# Mutating a minibinder against an aspartate kinase

Target, an aspartate kinase (possibly one domain of it) from an unclassified member of candidate division Zixibacteria: MPEFGVTSKTNVAKITLKSAPDRPGIGAQVFGALWSYDINVELISCTAELKEGQDIILIVPKDHLNPAILKLKKIKEEIEAKDLLVDHDIAIISVTHSGLSKTPGIGAKVFSALSNAKINVEAVCSSTNAISCVIRAEEASKAKKALRKELKE

Starting binder, 71 residues: DSRFEFELSKSGRRIRFEGDSLAFKVPADNFTHDDAARLLSLALEKGYALDILWIREDGKRYAAVQLRKAN

Here is the predicted structure of the unmutated complex.
């Protein structure tokens, strides 16, 4: 079987725009603004459309953190989000495979490996070829080992 | 017809879905790691991208879930 890729990114930070207005395209507006300033976005996600607005979560390299914060403070005012929060102590653990969607039970294997290693998952984002989990930075080495063991063979 | 149906283990809440996207929020106490694992596997099988964000709102934890048809 083709090998699964298991990678970690630890030189990253999470920025949360709290309680942004619940309107279509707001996440694309935020991403486009950062992209226009060459700010790399490792991950972007929005909460569900909820009664009290939505949270927009962005993960950026620490090298881009200060420029990202400055731009996002302007965006926060423009879209009228209530707050901007920064978390410096996260990592992204990603499982990649071209046939990920055709691998039965892959989601259960990923969560079981992390759960059995006692690793708290703060976010999951998936696509047809990748599952990315946000965890505490200090757990990154343990998470990578647990996933590689679970997905080998 | 590939209809999406999912049941939360603790509450028994059923989520039935037909279409391109769905979003919902559930108290974290009612969304187990097993629920997350089963949901992730089902979403991948059915061709959906899945986001789960564990958030706090007024001191309470929630799982905010979003499904979108993957292209």
């Amino acid at each position: 079987m083709p090998e699964f890729g298991v990678t970690s990114k630890t030189n990253v930070a999470k920025i949360t725009l709290k309680s942004a207005p619940d309107r279509p395209g707001i996440g694309a507006q935020v991403f486009g603004a950062l992209w226009s300033y060459d700010i790399n976005v490792e991950l972007i996600s929005c909460t569900a459309e909820l009664k009290e607005g939505q949270d927009i979560i962005l993960i950026v390299p620490k090298d881009h953190l200060n420029p990202a914060i400055l731009k996002l403070k302007k965006i926060k005012e423009e879209i009228e989000a209530k707050d901007l929060l920064v978390d410096h102590d996260i990592a992204i653990i990603s499982v990649t495979h071209s046939g990920l969607s055709k691998t039965p039970g892959i989601g259960a294997k990923v969560f079981s490996a992390l759960s059995n290693a006692k690793i708290n998952v703060e976010a999951v984002c998936s696509s047809t070829n990748a599952i990315s989990c946000v965890i505490r930075a200090e757990e990154a080495s343990k998470a990578k080992k647990a996933l590689r063991k679970e997905l080998k063979e | 017809d590939s209809r999406f149906e999912f049941e939360l283990s603790k509450s028994g809440r059923r989520i039935r879905f037909e279409g391109d996207s769905l979003a919902f929020k559930v108290p974290a106490d009612n969304f187990t790691h097993d629920d997350a694992a089963r949901l992730l596997s089902l979403a991948l099988e059915k061709g959906y991208a899945l986001d789960i964000l564990w958030i706090r709102e007024d001191g309470k934890r929630y799982a905010a879930v979003q499904l979108r048809k993957a292209n």

The binder's first helix lies against target G107, A108, F111 and I131. Its fourth strand pairs with the target strand running from E122 to S126 and reaches across to target S45, T47 and I57.

All structures and binding changes here are computed from predicted interfaces, not measured. Each mutant is made from, and compared with, the best design so far, called the reference.

## 1. L40D

L40D scores far below the reference. In the binder's helix, L40 packs against target G107, F111 and I131; with aspartate there, no reliable pose emerges. The likely cause is the cost of burying a charge in a greasy patch.

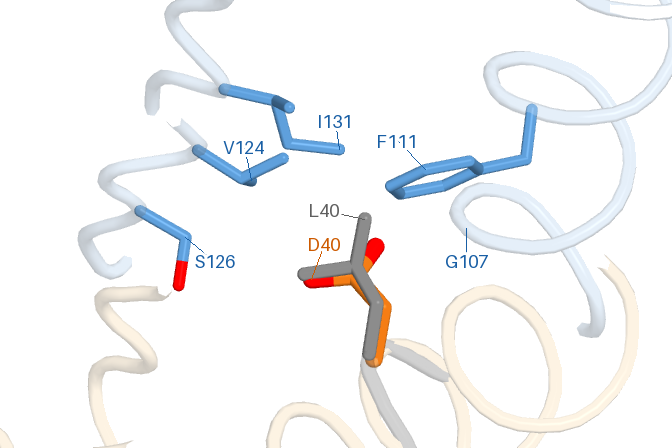
L40D laid onto the earlier pose near target G107, F111 and I131, with the old side chain gray, the new one orange and target residues blue. Throughout, dashed lines are the polar contacts of just the one model drawn; the text counts only contacts that most of the models share.

## 2. L50S/W54F

This double mutant scores below the reference. Binder S50 keeps the backbone hydrogen bonds to target S126 and adds a side-chain bond. Binder F54 still pairs with and packs against target E122, but loses tryptophan's contacts with F111, V121, A123 and V124. Binder L44 also leaves target I131. The smaller ring is a plausible culprit, though neither mutation is tested alone.

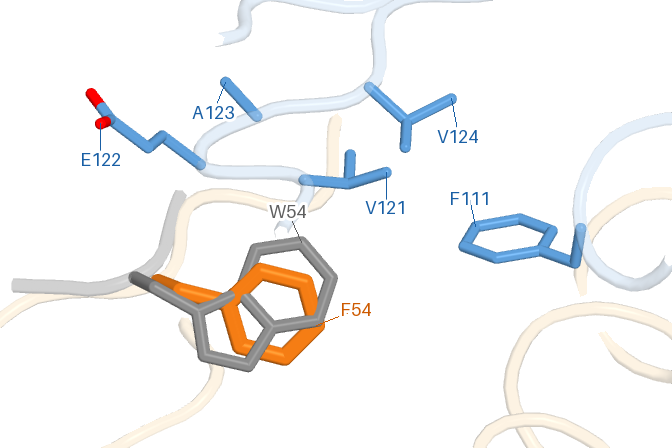
W54F beside target F111 and V121 through V124.

## 3. L50P

Proline at position 50 scores far below the reference. Binder L50 pairs its backbone with target S126, whereas the mutant cannot be placed with confidence. Proline has no backbone NH and fits poorly into strands, so it probably disrupts that pairing.

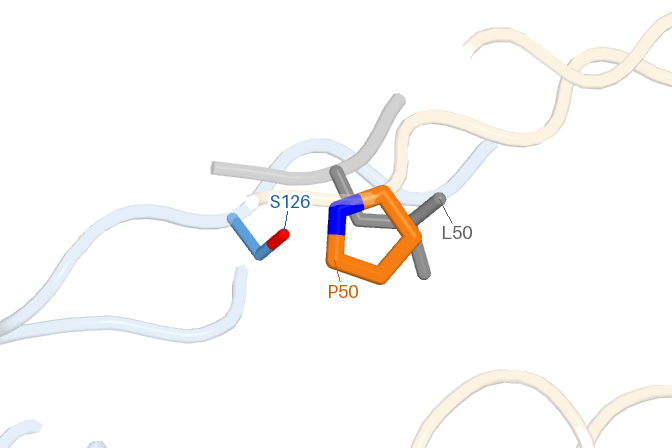
L50P next to target S126.

## 4. S41H

S41H scores level with the reference, which stays. Binder S41 hydrogen-bonds to the backbone of target G107 and A108, while histidine only grazes G105. Elsewhere, binder K25 gains contact with target E49, and binder L44 loses target I131. Either the serine's bonds are worth little or the changes offset one another.

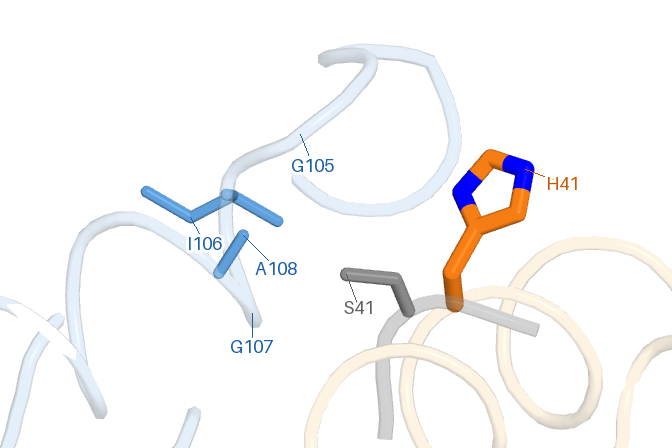
S41H alongside target G105 through A108.

## 5. I52Y

With I52Y, the design scores far below the reference. Binder I52 pairs with the backbone of target V124, and the mutant has no dependable pose. Tyrosine can make the same backbone bonds, so its bulk may be the problem, crowding the junction of the two strands.

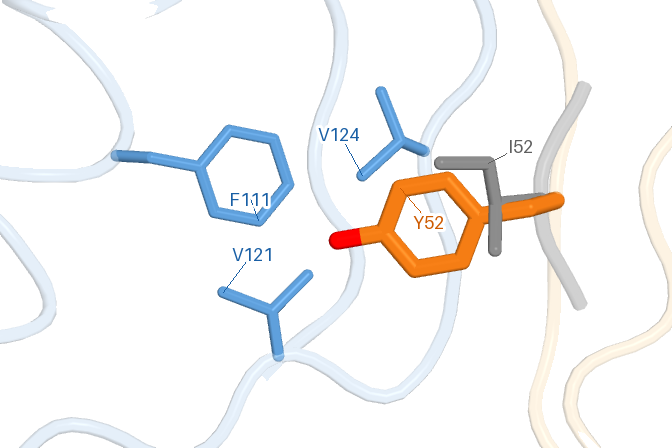
I52Y laid onto the earlier pose near target F111, V121 and V124.

## 6. S11T

S11T scores about even with the reference and is dropped. Neither side chain in this binder loop holds a lasting contact with the target. A salt bridge appears between binder K25 and target E52, without evident benefit.

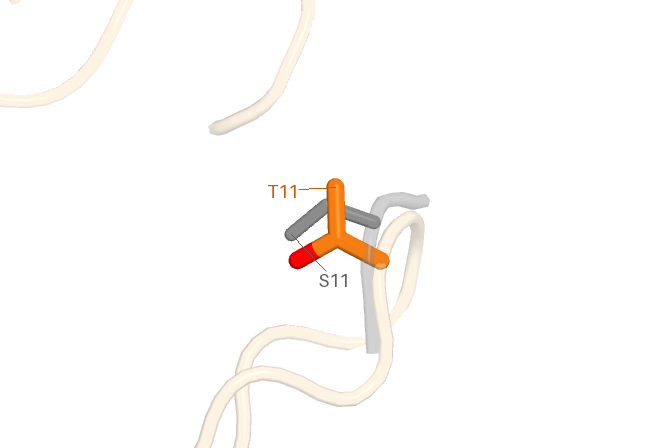
S11T, with no target residue close enough to draw.

## 7. L50G/V65A

The pair L50G/V65A scores far below the reference. No convincing pose remains to preserve binder L50's bonds to target S126. Binder V65, in the fifth strand, has no regular target contact to lose. Glycine may loosen the pairing strand and alanine may weaken the binder's fold, but their effects cannot be separated.

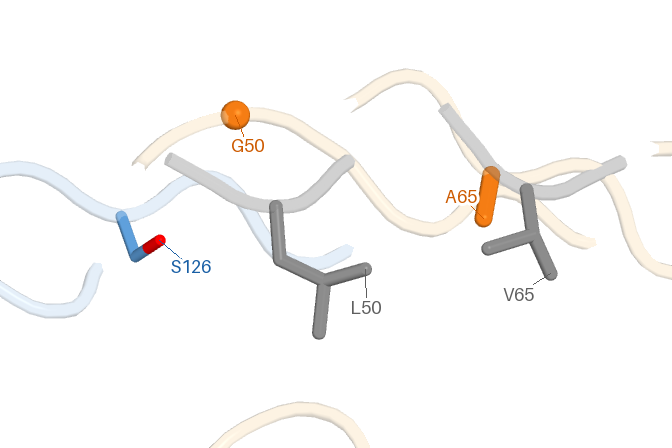
L50G/V65A, shown with target S126.

## 8. L50V

Valine at position 50 scores much the same as leucine, so the reference stands. The backbone bonds to target S126 survive, although binder L53 loses target A123 and binder W54 loses target V124. Valine is hydrophobic and well suited to strands, which may explain why it is tolerated.

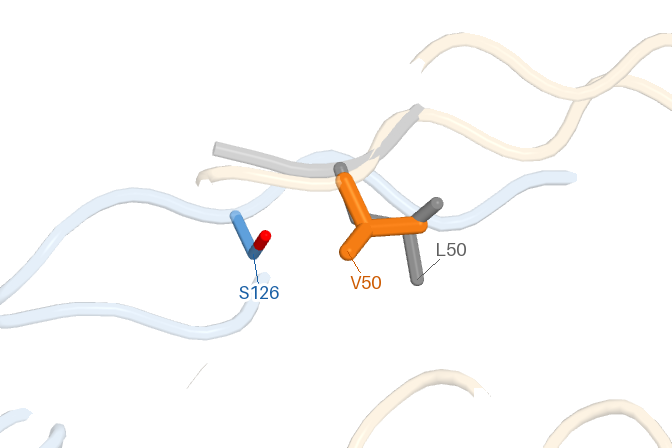
L50V next to target S126.

## 9. L50R

L50R scores far below the reference. Arginine could in principle keep the backbone bonds to target S126, yet no trustworthy pose is found. Its length and charge probably fit badly here. Taken together, the mutants at this position suggest a preference for a moderately sized aliphatic side chain.

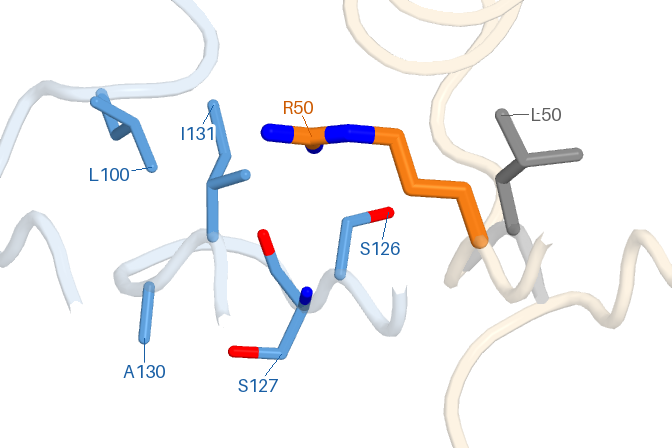
L50R laid onto the earlier pose near target L100, S126, S127, A130 and I131.

## 10. H33D

H33D scores above the reference and replaces it. In the binder's helix, H33 only brushes target F111 and S115. Aspartate packs against F111 and hydrogen-bonds to S115. A short carboxylate is a good acceptor for a serine hydroxyl, which likely accounts for the predicted gain.

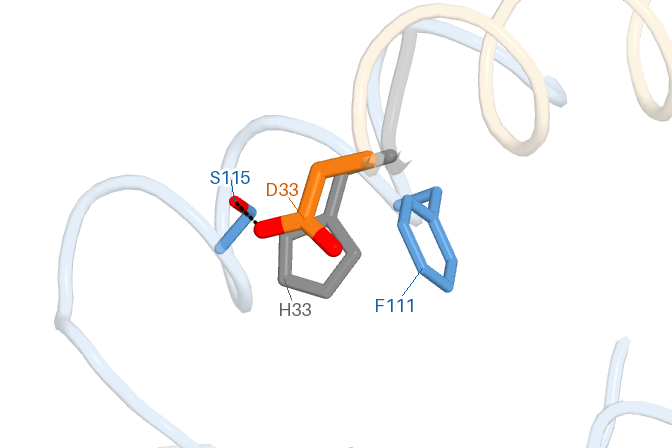
H33D beside target F111 and S115.

## 11. A23Y/A36N

Combining A23Y and A36N gives a mutant that scores far below the reference. Binder A23, in the third strand, lightly touches target A48 and E49, while A36 in the helix packs against target F111. The mutant has no credible pose. Tyrosine may be too large, or asparagine too polar for the aromatic surface; either or both could be responsible.

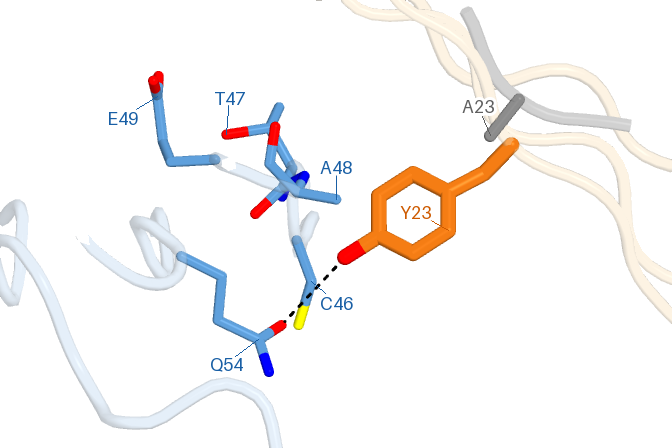
A23Y near target C46, T47, A48, E49 and Q54.

## 12. S41D/L44I

S41D/L44I scores above the reference and is carried forward along with H33D. In the outgoing reference, binder S41 bonds only to the backbone of target A108. Aspartate bonds to the backbone of I106, G107 and A108 and packs against G105 and G107. These residues lie at the start of a target helix, where free NH groups typically welcome a negative charge.

Binder I44 keeps leucine's contact with target I131 and adds L100 and S101, while binder L53 loses target C46. Both mutations look useful, but neither can be credited alone.

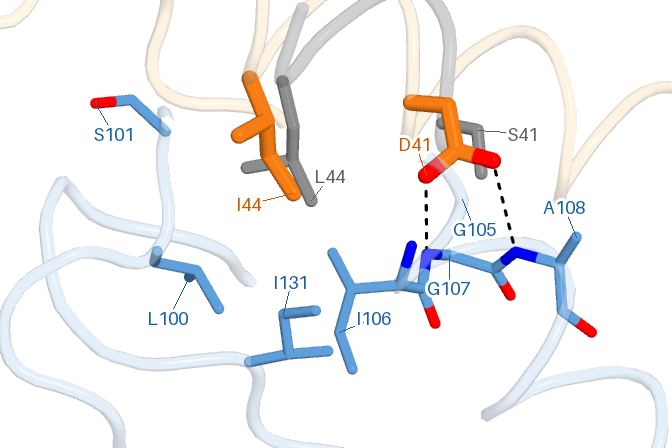
S41D/L44I among target L100, S101, G105 through A108 and I131.

## 13. Y48Q/A49G

Y48Q/A49G scores on a par with the reference and is not kept. Both positions, at the start of the binder's fourth strand, only skim target S126 before and after. Binder R68 gains a hydrogen bond to the S126 backbone, with no clear payoff.

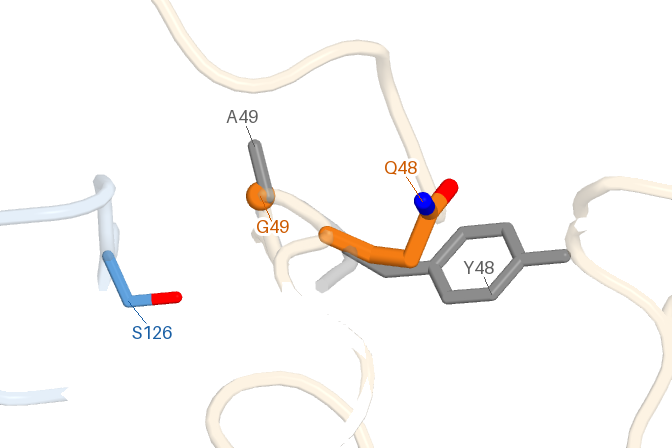
Y48Q/A49G near target S126.

## 14. A37R/R56H

This pair scores below the reference. Binder R37 packs against target A108 and F111 as alanine does, and binder H56, like arginine, makes marginal contact with target K18. Nearby, binder D41 loses its bond to target I106, while binder I44 gains packing there. The larger residue at 37 may nudge the helix, but position 56 could also contribute.

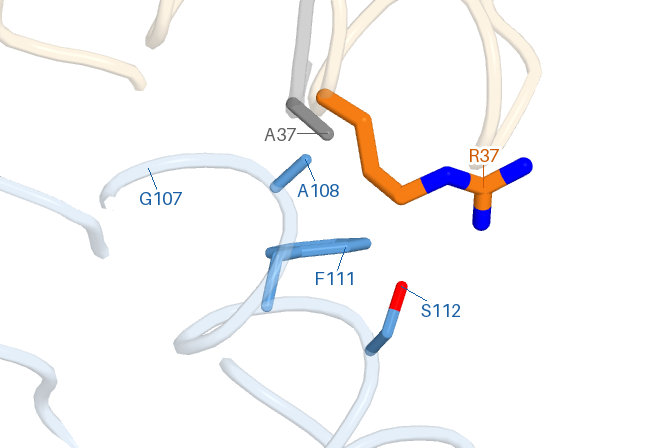
A37R against target G107, A108, F111 and S112.

## 15. R56Q

On its own, R56Q scores below the reference. Binder R56 only grazes target K18, and glutamine makes no lasting contact. The pose shifts, and binder K25 loses its packing against target E49. Arginine may help position the binder, though its slight contact does not explain how.

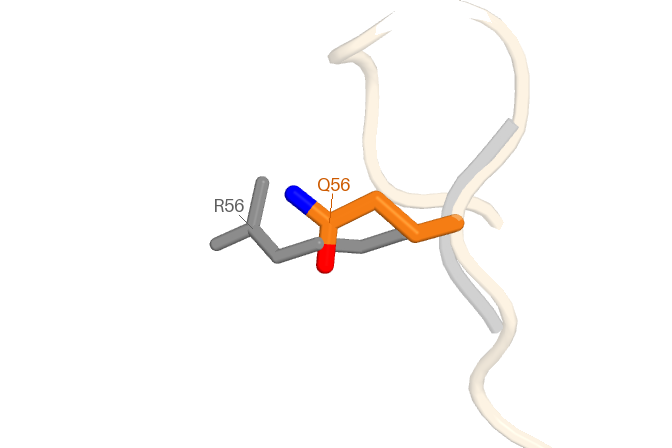
R56Q with the old binder laid onto the new pose and no target residue close enough to draw.

## 16. D41E

Lengthening the acid with D41E scores below the reference. Its backbone partners move from target I106, G107 and A108 to G105, I106 and G107, and it stops packing against G107. Binder A37 also loses target A108. Since the charge is unchanged, the extra methylene probably worsens the fit at the tip of the target helix.

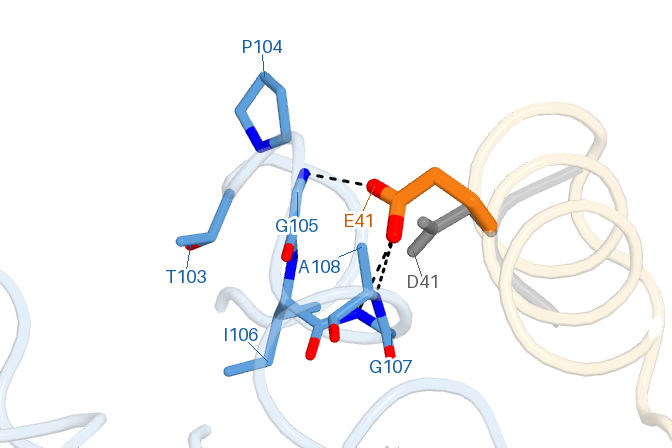
D41E beside target T103 through A108.

## The resulting design

The best design carries H33D/S41D/L44I. It scores above the starting binder and has a confidently predicted interface.

Final sequence: DSRFEFELSKSGRRIRFEGDSLAFKVPADNFTDDDAARLLDLAIEKGYALDILWIREDGKRYAAVQLRKAN

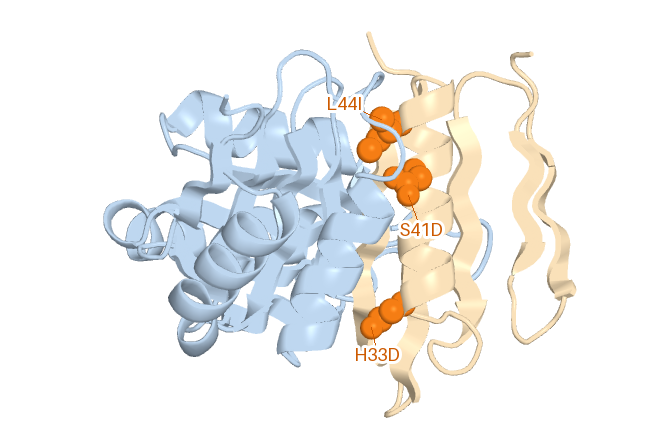
The final complex, with the target pale blue, the binder pale orange and side chains that differ from the start as orange spheres.

## What this target wants

The predictions favor a binder strand that pairs through positions 50, 52 and 54 with target S126, V124 and E122. Leucine or valine suits 50, isoleucine suits 52, and tryptophan at 54 reaches target F111 and its neighbors. Binder D51 and L53 extend the interface toward target S45, T47 and I57, but are untested.

On the binder's helix, the predictions favor hydrophobic packing: leucine at 40 against target F111 and I131, and probably alanines at 36 and 37. They also favor aspartate at 41, facing the backbone of target I106 to A108, in combination with isoleucine at 44. Aspartate at 33 helps too, although its bond to target S115 is not among the final model's main contacts. Arginine is worth keeping at 56.

The changes to avoid, by these predictions, are aspartate at 40, proline or arginine at 50, tyrosine at 52, glutamate in place of D41, and glutamine at 56. Glycine at 50, phenylalanine at 54 and larger residues at 23, 36 or 37 are suspect, but appear only in double mutants.